# A nanobody at the surface of a Streptomyces PIN domain

An arginine stood on a loop of the target, a PIN domain-containing protein from Streptomyces, placing a positive charge beside a helical patch of valines. A nanobody (VHH) directed at this site was varied in steps, each made on the best design so far, called the reference. Every structure and binding effect described here was computed, not measured.

Target sequence: MIGGYVLDAGAIRQLVQGRPAMVARVVVSVERIQILLVPTTALAAGLVGGDISPRRRGQADDALAAPVFDFHDLDRPTAPAVLELATMAGVDLATAHAAHLALRRPGRPVLTAHPAEPHKVHPGIETVELP

Starting binder sequence: QVQLVESGGGLVRTGGSLRLSCAASGSISGIWWHKWYRQAPGLQREWIATIWLDGTTEYASSVEGRFTGSRENEETVYLYLNNLEPEDTAVYYCEVLASGTIRTYWGQGTQVTVSS

Computed backbone of the complex, before any changes:
């Protein structure tokens, strides 16, 4: 299948905010059938914040129901590995979860406003920078 | 169904001003952007402005400095047309990108006529 992207918490936040670059990425991904992998820790971290209204969260939920989004839970078998990455690299859990997914899927860059963060986990992780 | 209604067009003299509005209604689940286009007789439809949900605006060079977009709320935007010239005569159309469907929808257009 054609490659896609792993979304970090910042990318989810930009989606909820309707930021131009992130919206354009979603549209292109739908058009080209490029799957957007969403770590559920990034989903939660991206939605946490005082400025996102219940209406906007509902709108984000509707958008995220699209088939282009592929959700990956932090389940019991995965949690120890992700915790180890977060601890060793000094990054938050959502970043470590996104990095974990990317490391297991070569050719799937992390879509992020902060490329330094996944690179703390592993410098070889490909990133695509959001503004 | 999604309903997208442009309004505010009319006849105005050269140098005049108009305010166009684009209002979305119905079962739209969120709007990521409104775009304005125009189509003069015998010409291709031309993009002229984008008004993003986050308030960012972009303009075609042909109208920058004279036209200003603003957002009233998530469903409704305005396009202020200033210093109008006869070449601005066109049907003005609104397009929206609905976040819930990740699809675009068009309005029916509103006529702007600028007389000498």
């Amino acid at each position: 299948m054609i490659g896609g992207y792993v979304l970090d918490a910042g990318a989810i936040r930009q989606l909820v905010q309707g930021r131009p670059a992130m919206v354009a990425r979603v549209v292109v991904s739908v058009e080209r059938i490029q799957i957007l992998l969403v770590p559920t820790t990034a989903l939660a971290a991206g939605l946490v914040g005082g400025d996102i209204s219940p209406r906007r969260r509902g709108q984000a939920d509707d958008a995220l129901a699209a088939p282009v989004f592929d959700f990956h839970d932090l389940d019991r078998p995965t949690a120890p590995a992700v915790l180890e990455l977060a601890t060793m690299a000094g990054v938050d859990l959502a970043t470590a979860h996104a990095a974990h997914l990317a490391l297991r899927r070569p050719g799937r860059p992390v879509l992020t406003a902060h490329p330094a963060e996944p690179h703390k986990v592993h410098p070889g992780i490909e990133t695509v920078e959001l503004p | 169904q999604v309903q997208l209604v442009e309004s505010g067009g009319g006849l105005v003299r050269t140098g005049g001003s108009l305010r166009l509005s684009c209002a979305a209604s119905g079962s739209i689940s969120g709007i990521w952007w409104h775009k304005w286009y125009r189509q003069a007789p015998g010409l291709q439809r031309e993009w002229i402005a984008t008004i993003w949900l986050d308030g960012t605006t972009e303009y075609a060079s042909s109208v920058e400095g004279r036209f200003t977009g603003s957002r009233e709320n998530e469903e409704t935007v305005y396009l202020y047309l200033n210093n109008l010239e006869p070449e601005d005569t066109a049907v003005y159309y609104c397009e929206v990108l609905a976040s819930g469907t990740i699809r675009t929808y068009w309005g029916q257009g509103t006529q702007v006529t600028v007389s000498s």

Numbering runs sequentially along each chain and follows no antibody scheme. At the start, the binder's Asp54 formed a salt bridge with that arginine, Arg19. The binder's Trp32, Trp52, Leu97 and Ile102 covered the nonpolar patch, while its Ser29, Glu74 and Glu75 met a polar stretch of the target between Arg55 and Asp62.

## The valine patch and the Arg19 loop

The first step changed the binder's alanine 98 to glutamate and isoleucine 102 to tryptophan, both in CDR3. Ala98 had no steady partner, and Ile102 rested on the target's Val26 and Val30. After these substitutions, the binder showed a large predicted gain in affinity and became the reference.

Trp102 kept both valines, reached the target's Leu15, Val27 and Ala63, and hydrogen-bonded to the Ala63 backbone. An indole offers a broad nonpolar face and an NH donor, which plausibly suited this patch. Glu98 made no lasting contact, although its contribution was not separated.

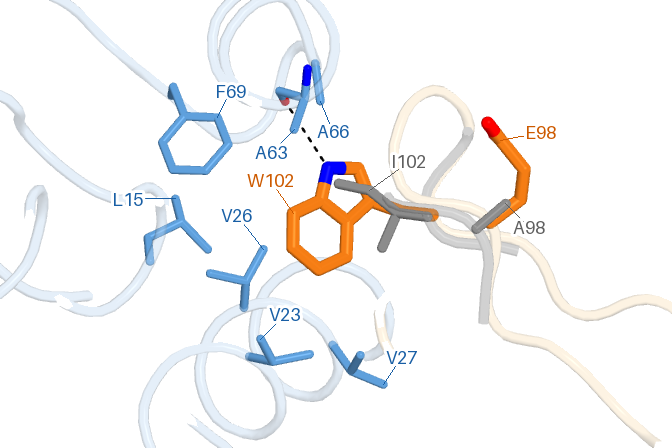
Isoleucine 102 to tryptophan and alanine 98 to glutamate, with old side chains gray, new ones orange, and target residues including Leu15, Val26, Val27 and Ala63 blue. In every panel, a dashed line is a polar contact in that particular model; the text goes by what most predictions agree on, which may be fewer bonds.

Next came aspartate 54 to tyrosine in CDR2 and serine 99 to threonine in CDR3. Asp54 lay against the target's Arg19 and Pro20, while Ser99 grazed Gln59 and Ala63. The binder ended up binding far worse in the prediction. Tyr54 turned to the target's Gln17, Arg56 and Gln59, and Thr99 met Gln59. Losing the Arg19 salt bridge was a likely cost, as was losing the hydrogen bond from binder Ser29 to target Asp62.

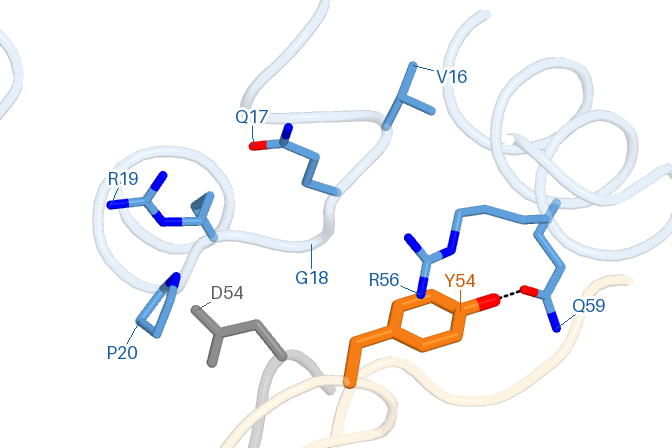
Aspartate 54 to tyrosine, with the target's Gln17, Arg19, Pro20, Arg56 and Gln59.

## Between the loop and the polar helix

Tryptophan 33 to phenylalanine in CDR1 was paired with glycine 100 to serine in CDR3. Trp33 had only brushed the target's Val23, and Gly100 its Asp62 and Ala63. The pair was predicted to enhance affinity and was carried forward. Ser100 settled against Asp62, whereas Phe33 had no persistent partner. A small polar side chain may have suited this acidic edge, but either substitution could have been responsible.

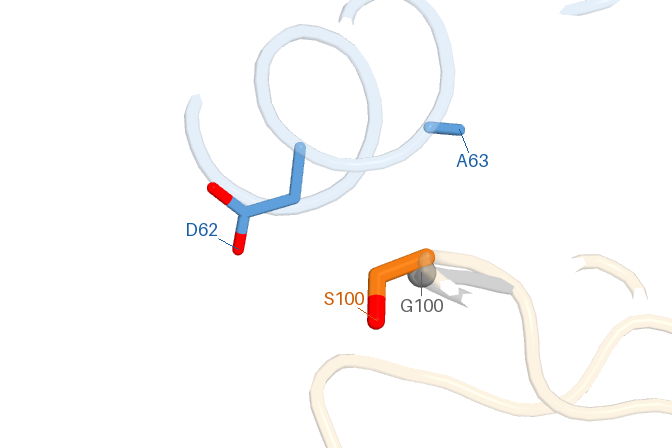
Glycine 100 to serine beside the target's Asp62 and Ala63.

The following step combined tryptophan 32 to isoleucine with aspartate 54 to tyrosine. Trp32, in CDR1, spanned the target's Leu15, Gly18, Val23, Arg56 and Ala63, and Asp54 lay along Gly18, Arg19 and Pro20. The model suggested that this left affinity far lower than before. No reliable pose emerged, so new contacts could not be assigned. Removing a broad ring and a charge pair together probably left too little to position the binder.

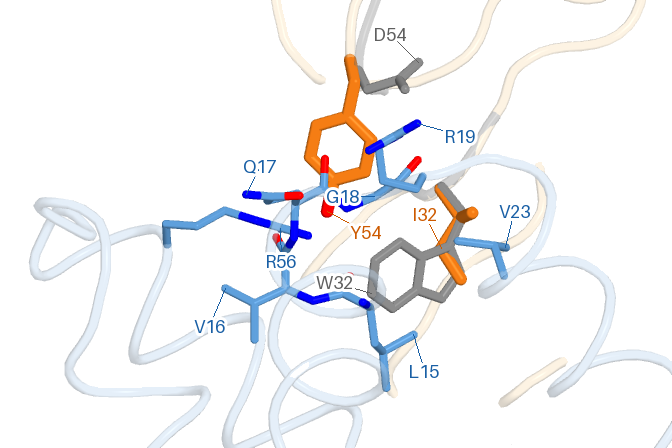
Tryptophan 32 to isoleucine and aspartate 54 to tyrosine, laid onto the earlier design's pose near the target's Leu15, Arg19 and Val23.

Leucine 53 to arginine then accompanied serine 99 to leucine. Leu53 had skimmed the target's Gly18 and Arg56, and Ser99 its Gln59 and Ala63. Taken together, the substitutions appeared to favor binding in the model, and this design became the reference.

Arg53 lay against Gly18 and hydrogen-bonded to Gln59, while Leu99 covered the target's Gln59, Asp62 and Ala63. Both longer side chains seemed to fill loosely occupied space, even though the binder's Trp102 gave up its packing against Val30 and Ala63.

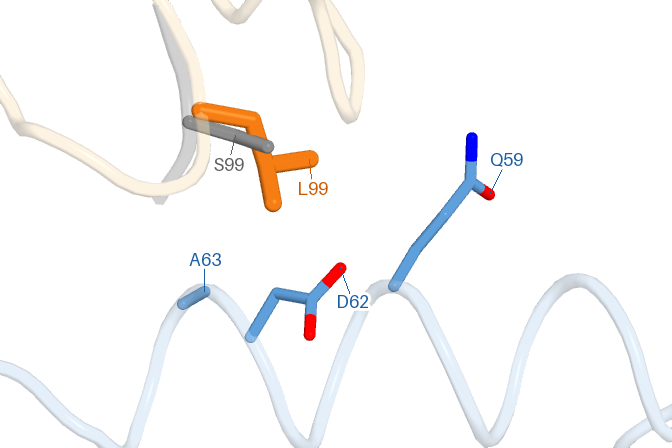
Serine 99 to leucine, with the target's Gln59, Asp62 and Ala63.

## Around the target's Gln59 and Pro20

Serine 29 to phenylalanine was tried with arginine 53 to lysine. Ser29, in CDR1, hydrogen-bonded to the target's Asp62 and, through its backbone, to Gln59; Arg53 met Gly18 and Gln59. The substitutions severely compromised predicted affinity. Both positions still bonded to Gln59, but Phe29 lost Asp62 and Lys53 lost Gly18. Phenylalanine has no hydroxyl to offer a carboxylate, which may explain part of the decline.

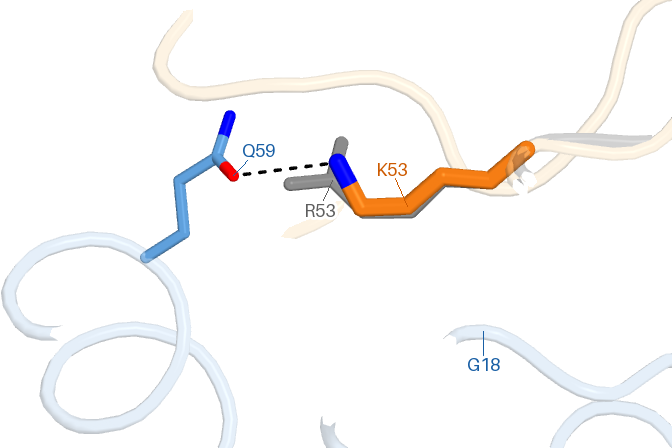
Arginine 53 to lysine beside the target's Gly18 and Gln59.

Another step returned arginine 53 to leucine and glutamate 98 to alanine. Arg53 engaged the target's Gly18 and Gln59, whereas Glu98 had no regular partner. Afterward the binder showed a large loss in predicted affinity and could not be placed with confidence. The contacts did not explain so large an effect, since both restored residues had been present in the starting complex.

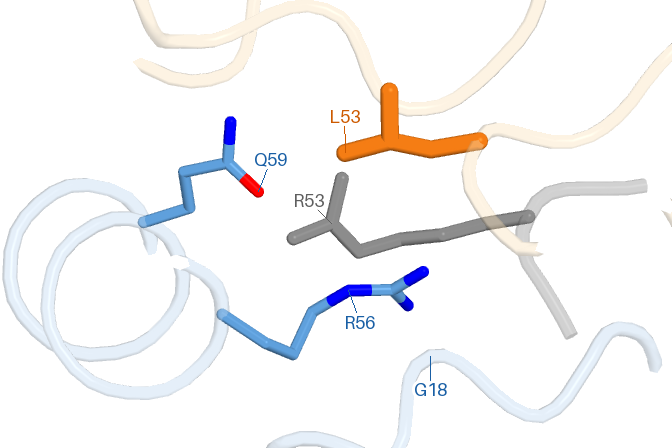
Arginine 53 to leucine, with the target's Gly18, Arg56 and Gln59.

Tryptophan 52 to alanine came with leucine 97 to aspartate. Trp52 had covered the target's Pro20 and Val23, and Leu97 its Val27. The modelled binder ended up binding much worse. It adopted a different pose, with Ala52 out of steady contact and Asp97 just reaching the target's His122. Stripping away a ring and placing a charge opposite a valine probably undermined the nonpolar fit.

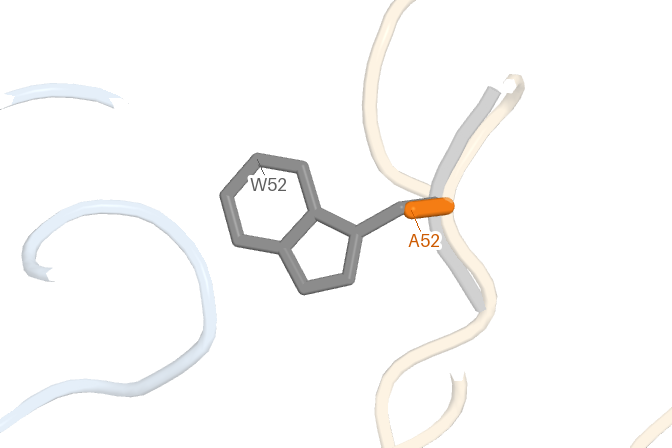
Tryptophan 52 to alanine, with the old binder laid onto the new pose.

Arginine 53 to serine and leucine 99 to phenylalanine followed. Both old residues touched the target's Gln59, with Arg53 also on Gly18 and Leu99 on Asp62 and Ala63. Compared with the reference, the pair was predicted to reduce affinity. Ser53 scarcely reached Gly18, and Phe99 lay on the target's Arg56 and Gln59. Serine was presumably too short to bond to Gln59, and the flat ring may have fitted the helix less well than leucine.

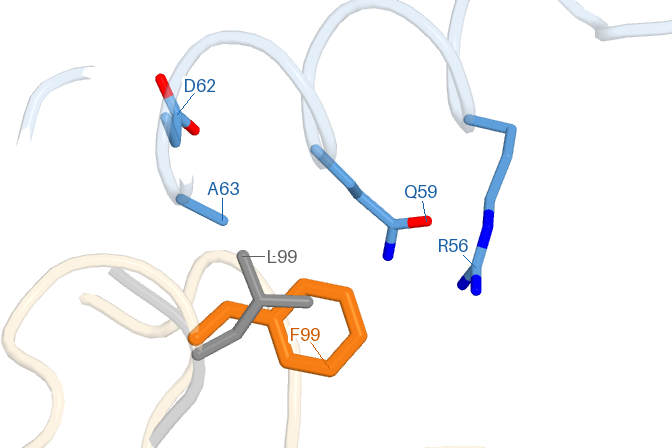
Leucine 99 to phenylalanine, with the target's Arg56, Gln59, Asp62 and Ala63.

The next step changed aspartate 54 to serine and leucine 99 to proline. Asp54 paired with the target's Arg19, and Leu99 rested on Gln59, Asp62 and Ala63. The model put affinity far lower than before and gave no dependable pose. Serine cannot form a salt bridge, and proline restricts the backbone of a loop, so either could have disrupted recognition.

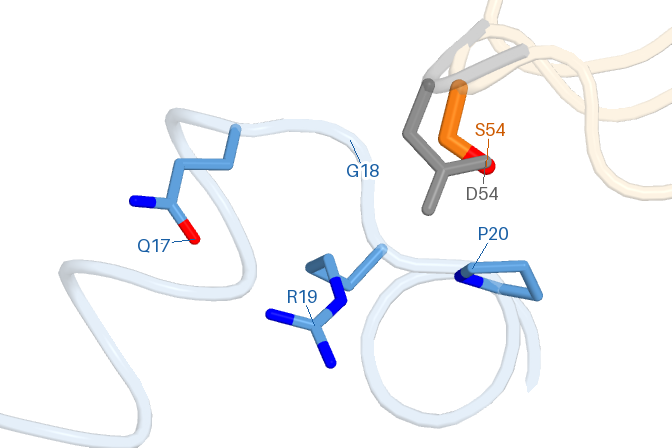
Aspartate 54 to serine, with the target's Gln17, Gly18, Arg19 and Pro20.

Serine 29 to histidine was combined with tryptophan 52 to glutamate. Ser29 bonded to the target's Gln59 and Asp62, and Trp52 lay over Pro20 and Val23. Together they appeared to disfavor modelled binding strongly. His29 kept the serine's contacts, but Glu52 lost Val23, and the binder's neighboring Arg53 and Asp54 drew away from the target's Gly18. This pointed to the missing tryptophan as the likelier cause, without isolating it.

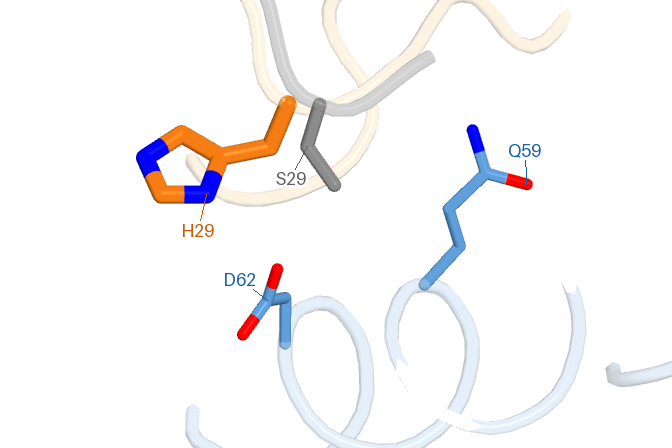
Serine 29 to histidine beside the target's Gln59 and Asp62.

## CDR3 across the helices

Leucine 99 to serine was paired with tryptophan 102 to isoleucine. Leu99 covered the target's Gln59, Asp62 and Ala63, while Trp102 contacted Leu15, Val26, Val27 and the Ala63 backbone. These reversions greatly compromised computed affinity. Ser99 made only glancing contact, and Ile102 sat on the target's Val26, Val30 and Ala66 without the backbone hydrogen bond. The smaller side chains probably left this surface underfilled.

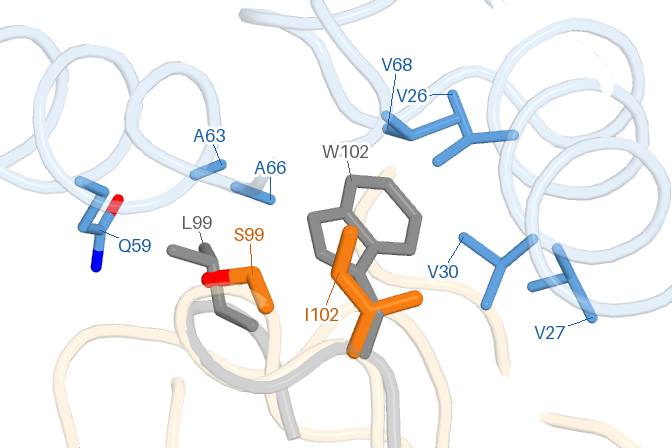
Tryptophan 102 to isoleucine and leucine 99 to serine, with the target's Val26, Val30, Gln59, Ala63 and Ala66.

Tryptophan 102 to isoleucine was then tried with arginine 53 to leucine, replacing the same indole along with a partner of the target's Gly18 and Gln59. The binder showed a large predicted loss in affinity relative to the reference. Ile102 touched only the target's Val30, Leu53 moved onto Arg56, and the binder's Leu97 left Val27. Along with the preceding step, this suggested that nonpolar character alone was insufficient at position 102, although that position was never changed by itself.

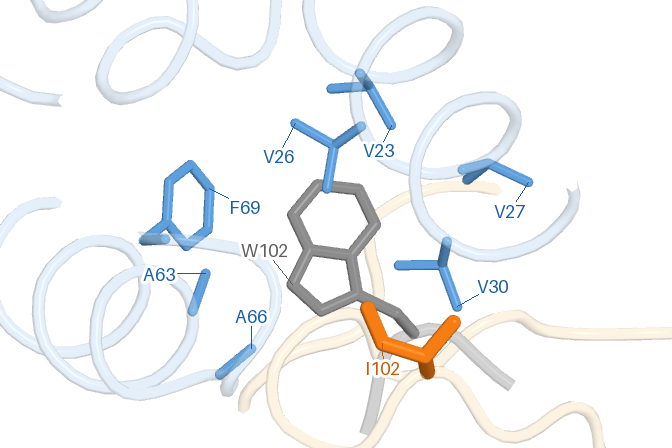
Tryptophan 102 to isoleucine, with the target's Val26, Val27, Val30 and Ala63.

## The rim around the target's Asp62

Serine 29 to lysine accompanied leucine 99 to phenylalanine. Both old residues contacted the target's Gln59 and Asp62, and Leu99 also reached Ala63. The binder ended up with far weaker predicted binding. Lys29 touched Asp62 but formed no salt bridge and lost the serine's hydrogen bonds, while Phe99 kept only Gln59 and Ala63. A nearby opposite charge apparently did not replace well-placed hydrogen bonds.

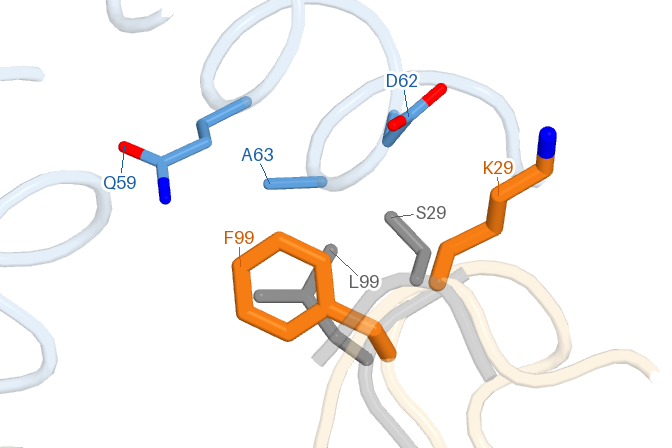
Serine 29 to lysine and leucine 99 to phenylalanine near the target's Gln59, Asp62 and Ala63.

The same partners of Gln59 and Asp62 were changed again, serine 29 to proline and leucine 99 to arginine. This pair was predicted to reduce affinity sharply. Arg99 lay on the target's Gln59 and formed a salt bridge with Asp62, which Pro29 hardly touched. Proline has neither a hydroxyl nor a backbone NH, and the new charge pair seemingly did not offset the lost bonds and packing.

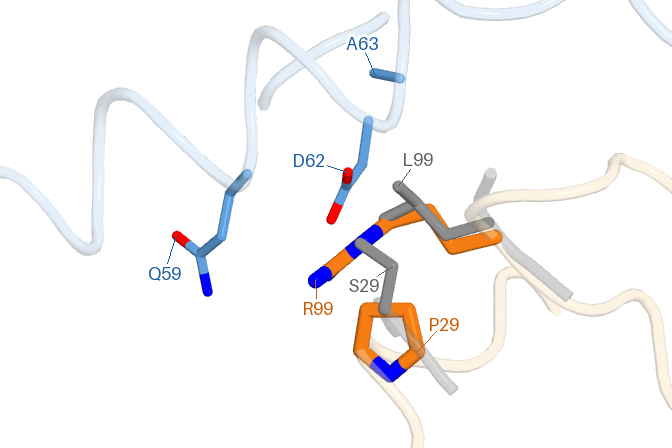
Serine 29 to proline and leucine 99 to arginine near the target's Gln59, Asp62 and Ala63.

Leucine 99 to asparagine came with serine 100 to glycine. Leu99 lay across the target's Gln59, Asp62 and Ala63, and Ser100 against Asp62. The model suggested that affinity stayed about where it was, and the reference was retained.

Asn99 rested on Gln59 and hydrogen-bonded to its backbone, while Gly100 made only faint contacts. The binder's Arg53 left Gly18 and Gln59 for the target's Arg56, which also regained a salt bridge with binder Glu74. The new interactions may have balanced those lost.

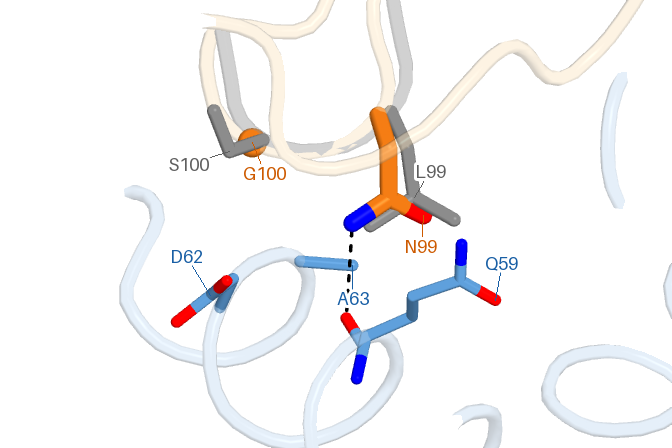
Leucine 99 to asparagine and serine 100 to glycine near the target's Gln59, Asp62 and Ala63.

Leucine 99 to arginine and serine 100 to asparagine replaced the same neighbors of the target's Asp62. Taken together, they appeared to disfavor binding heavily in the prediction. Arg99 bonded to the target's Gln59 backbone, as Asn99 had, and Asn100 stayed on Asp62. However, the binder's Ser29 lost its hydrogen bonds, suggesting that the bulkier pair disturbed CDR1 on the helix that both loops shared.

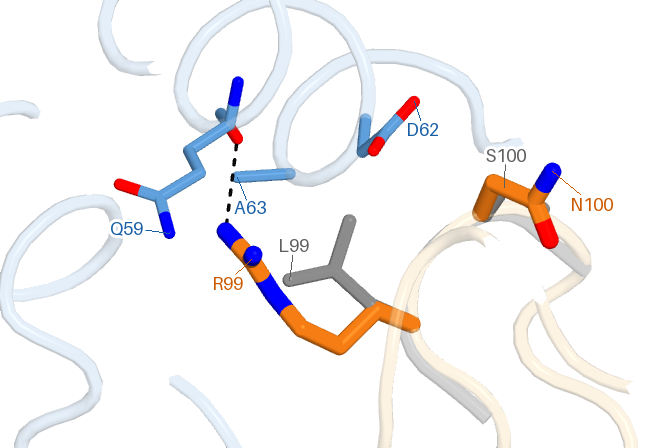
Leucine 99 to arginine and serine 100 to asparagine near the target's Gln59, Asp62 and Ala63.

## The surface beside the target's Gly18

Tryptophan 32 to tyrosine was combined with aspartate 54 to leucine. Trp32 touched the target's Leu15, Gly18, Val23 and Ala63, and Asp54 followed the loop from Gly18 to Pro20. The substitutions severely compromised expected affinity, and no trustworthy pose was found. Leucine could not pair with the charge of Arg19, and tyrosine offered a smaller ring, but their shares of the loss remained unresolved.

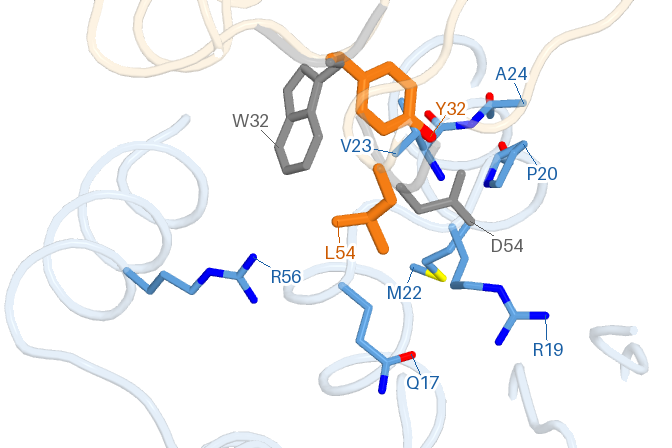
Tryptophan 32 to tyrosine and aspartate 54 to leucine, laid onto the earlier design's pose near the target's Arg19, Pro20 and Val23.

## The whole interface

The best design overall arose at the fifth step, with a confidently modelled interface and far better predicted binding than the start. It carried tryptophan 33 to phenylalanine, leucine 53 to arginine, alanine 98 to glutamate, serine 99 to leucine, glycine 100 to serine and isoleucine 102 to tryptophan.

Final binder sequence: QVQLVESGGGLVRTGGSLRLSCAASGSISGIWFHKWYRQAPGLQREWIATIWRDGTTEYASSVEGRFTGSRENEETVYLYLNNLEPEDTAVYYCEVLELSTWRTYWGQGTQVTVSS

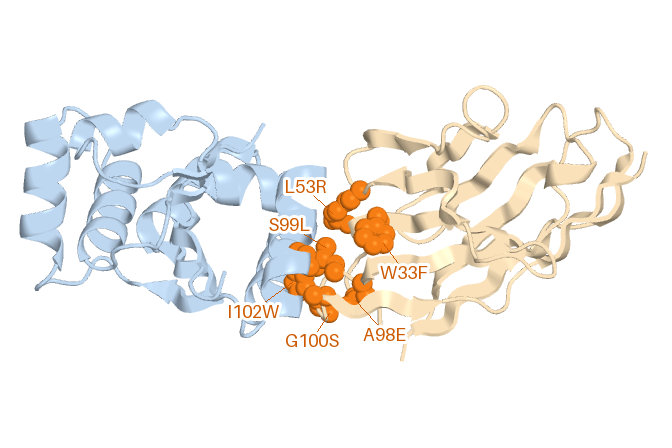
The whole final complex, with the target pale blue, the binder pale orange and side chains that differ from the start as orange spheres.

Because substitutions came in pairs, preferences at single positions remained inferences. Over the target's nonpolar patch, the predictions favored broad rings and aliphatic packing, supplied by binder tryptophans at 32, 52 and 102 and leucine at 97. Around it, they favored binder Asp54 opposite Arg19, a small hydrogen-bonding serine at 29 opposite Gln59 and Asp62, and arginine at 53 reaching Gly18 and Gln59. Leucine with serine suited binder positions 99 and 100, although asparagine with glycine did about as well.

The predictions went against designs that shrank those tryptophans, removed the acid at 54, put charge on the nonpolar patch, or placed phenylalanine, arginine or proline at 99. They favored keeping the existing hydrogen bond to the target's Asp62 over crowding that residue with new positive side chains.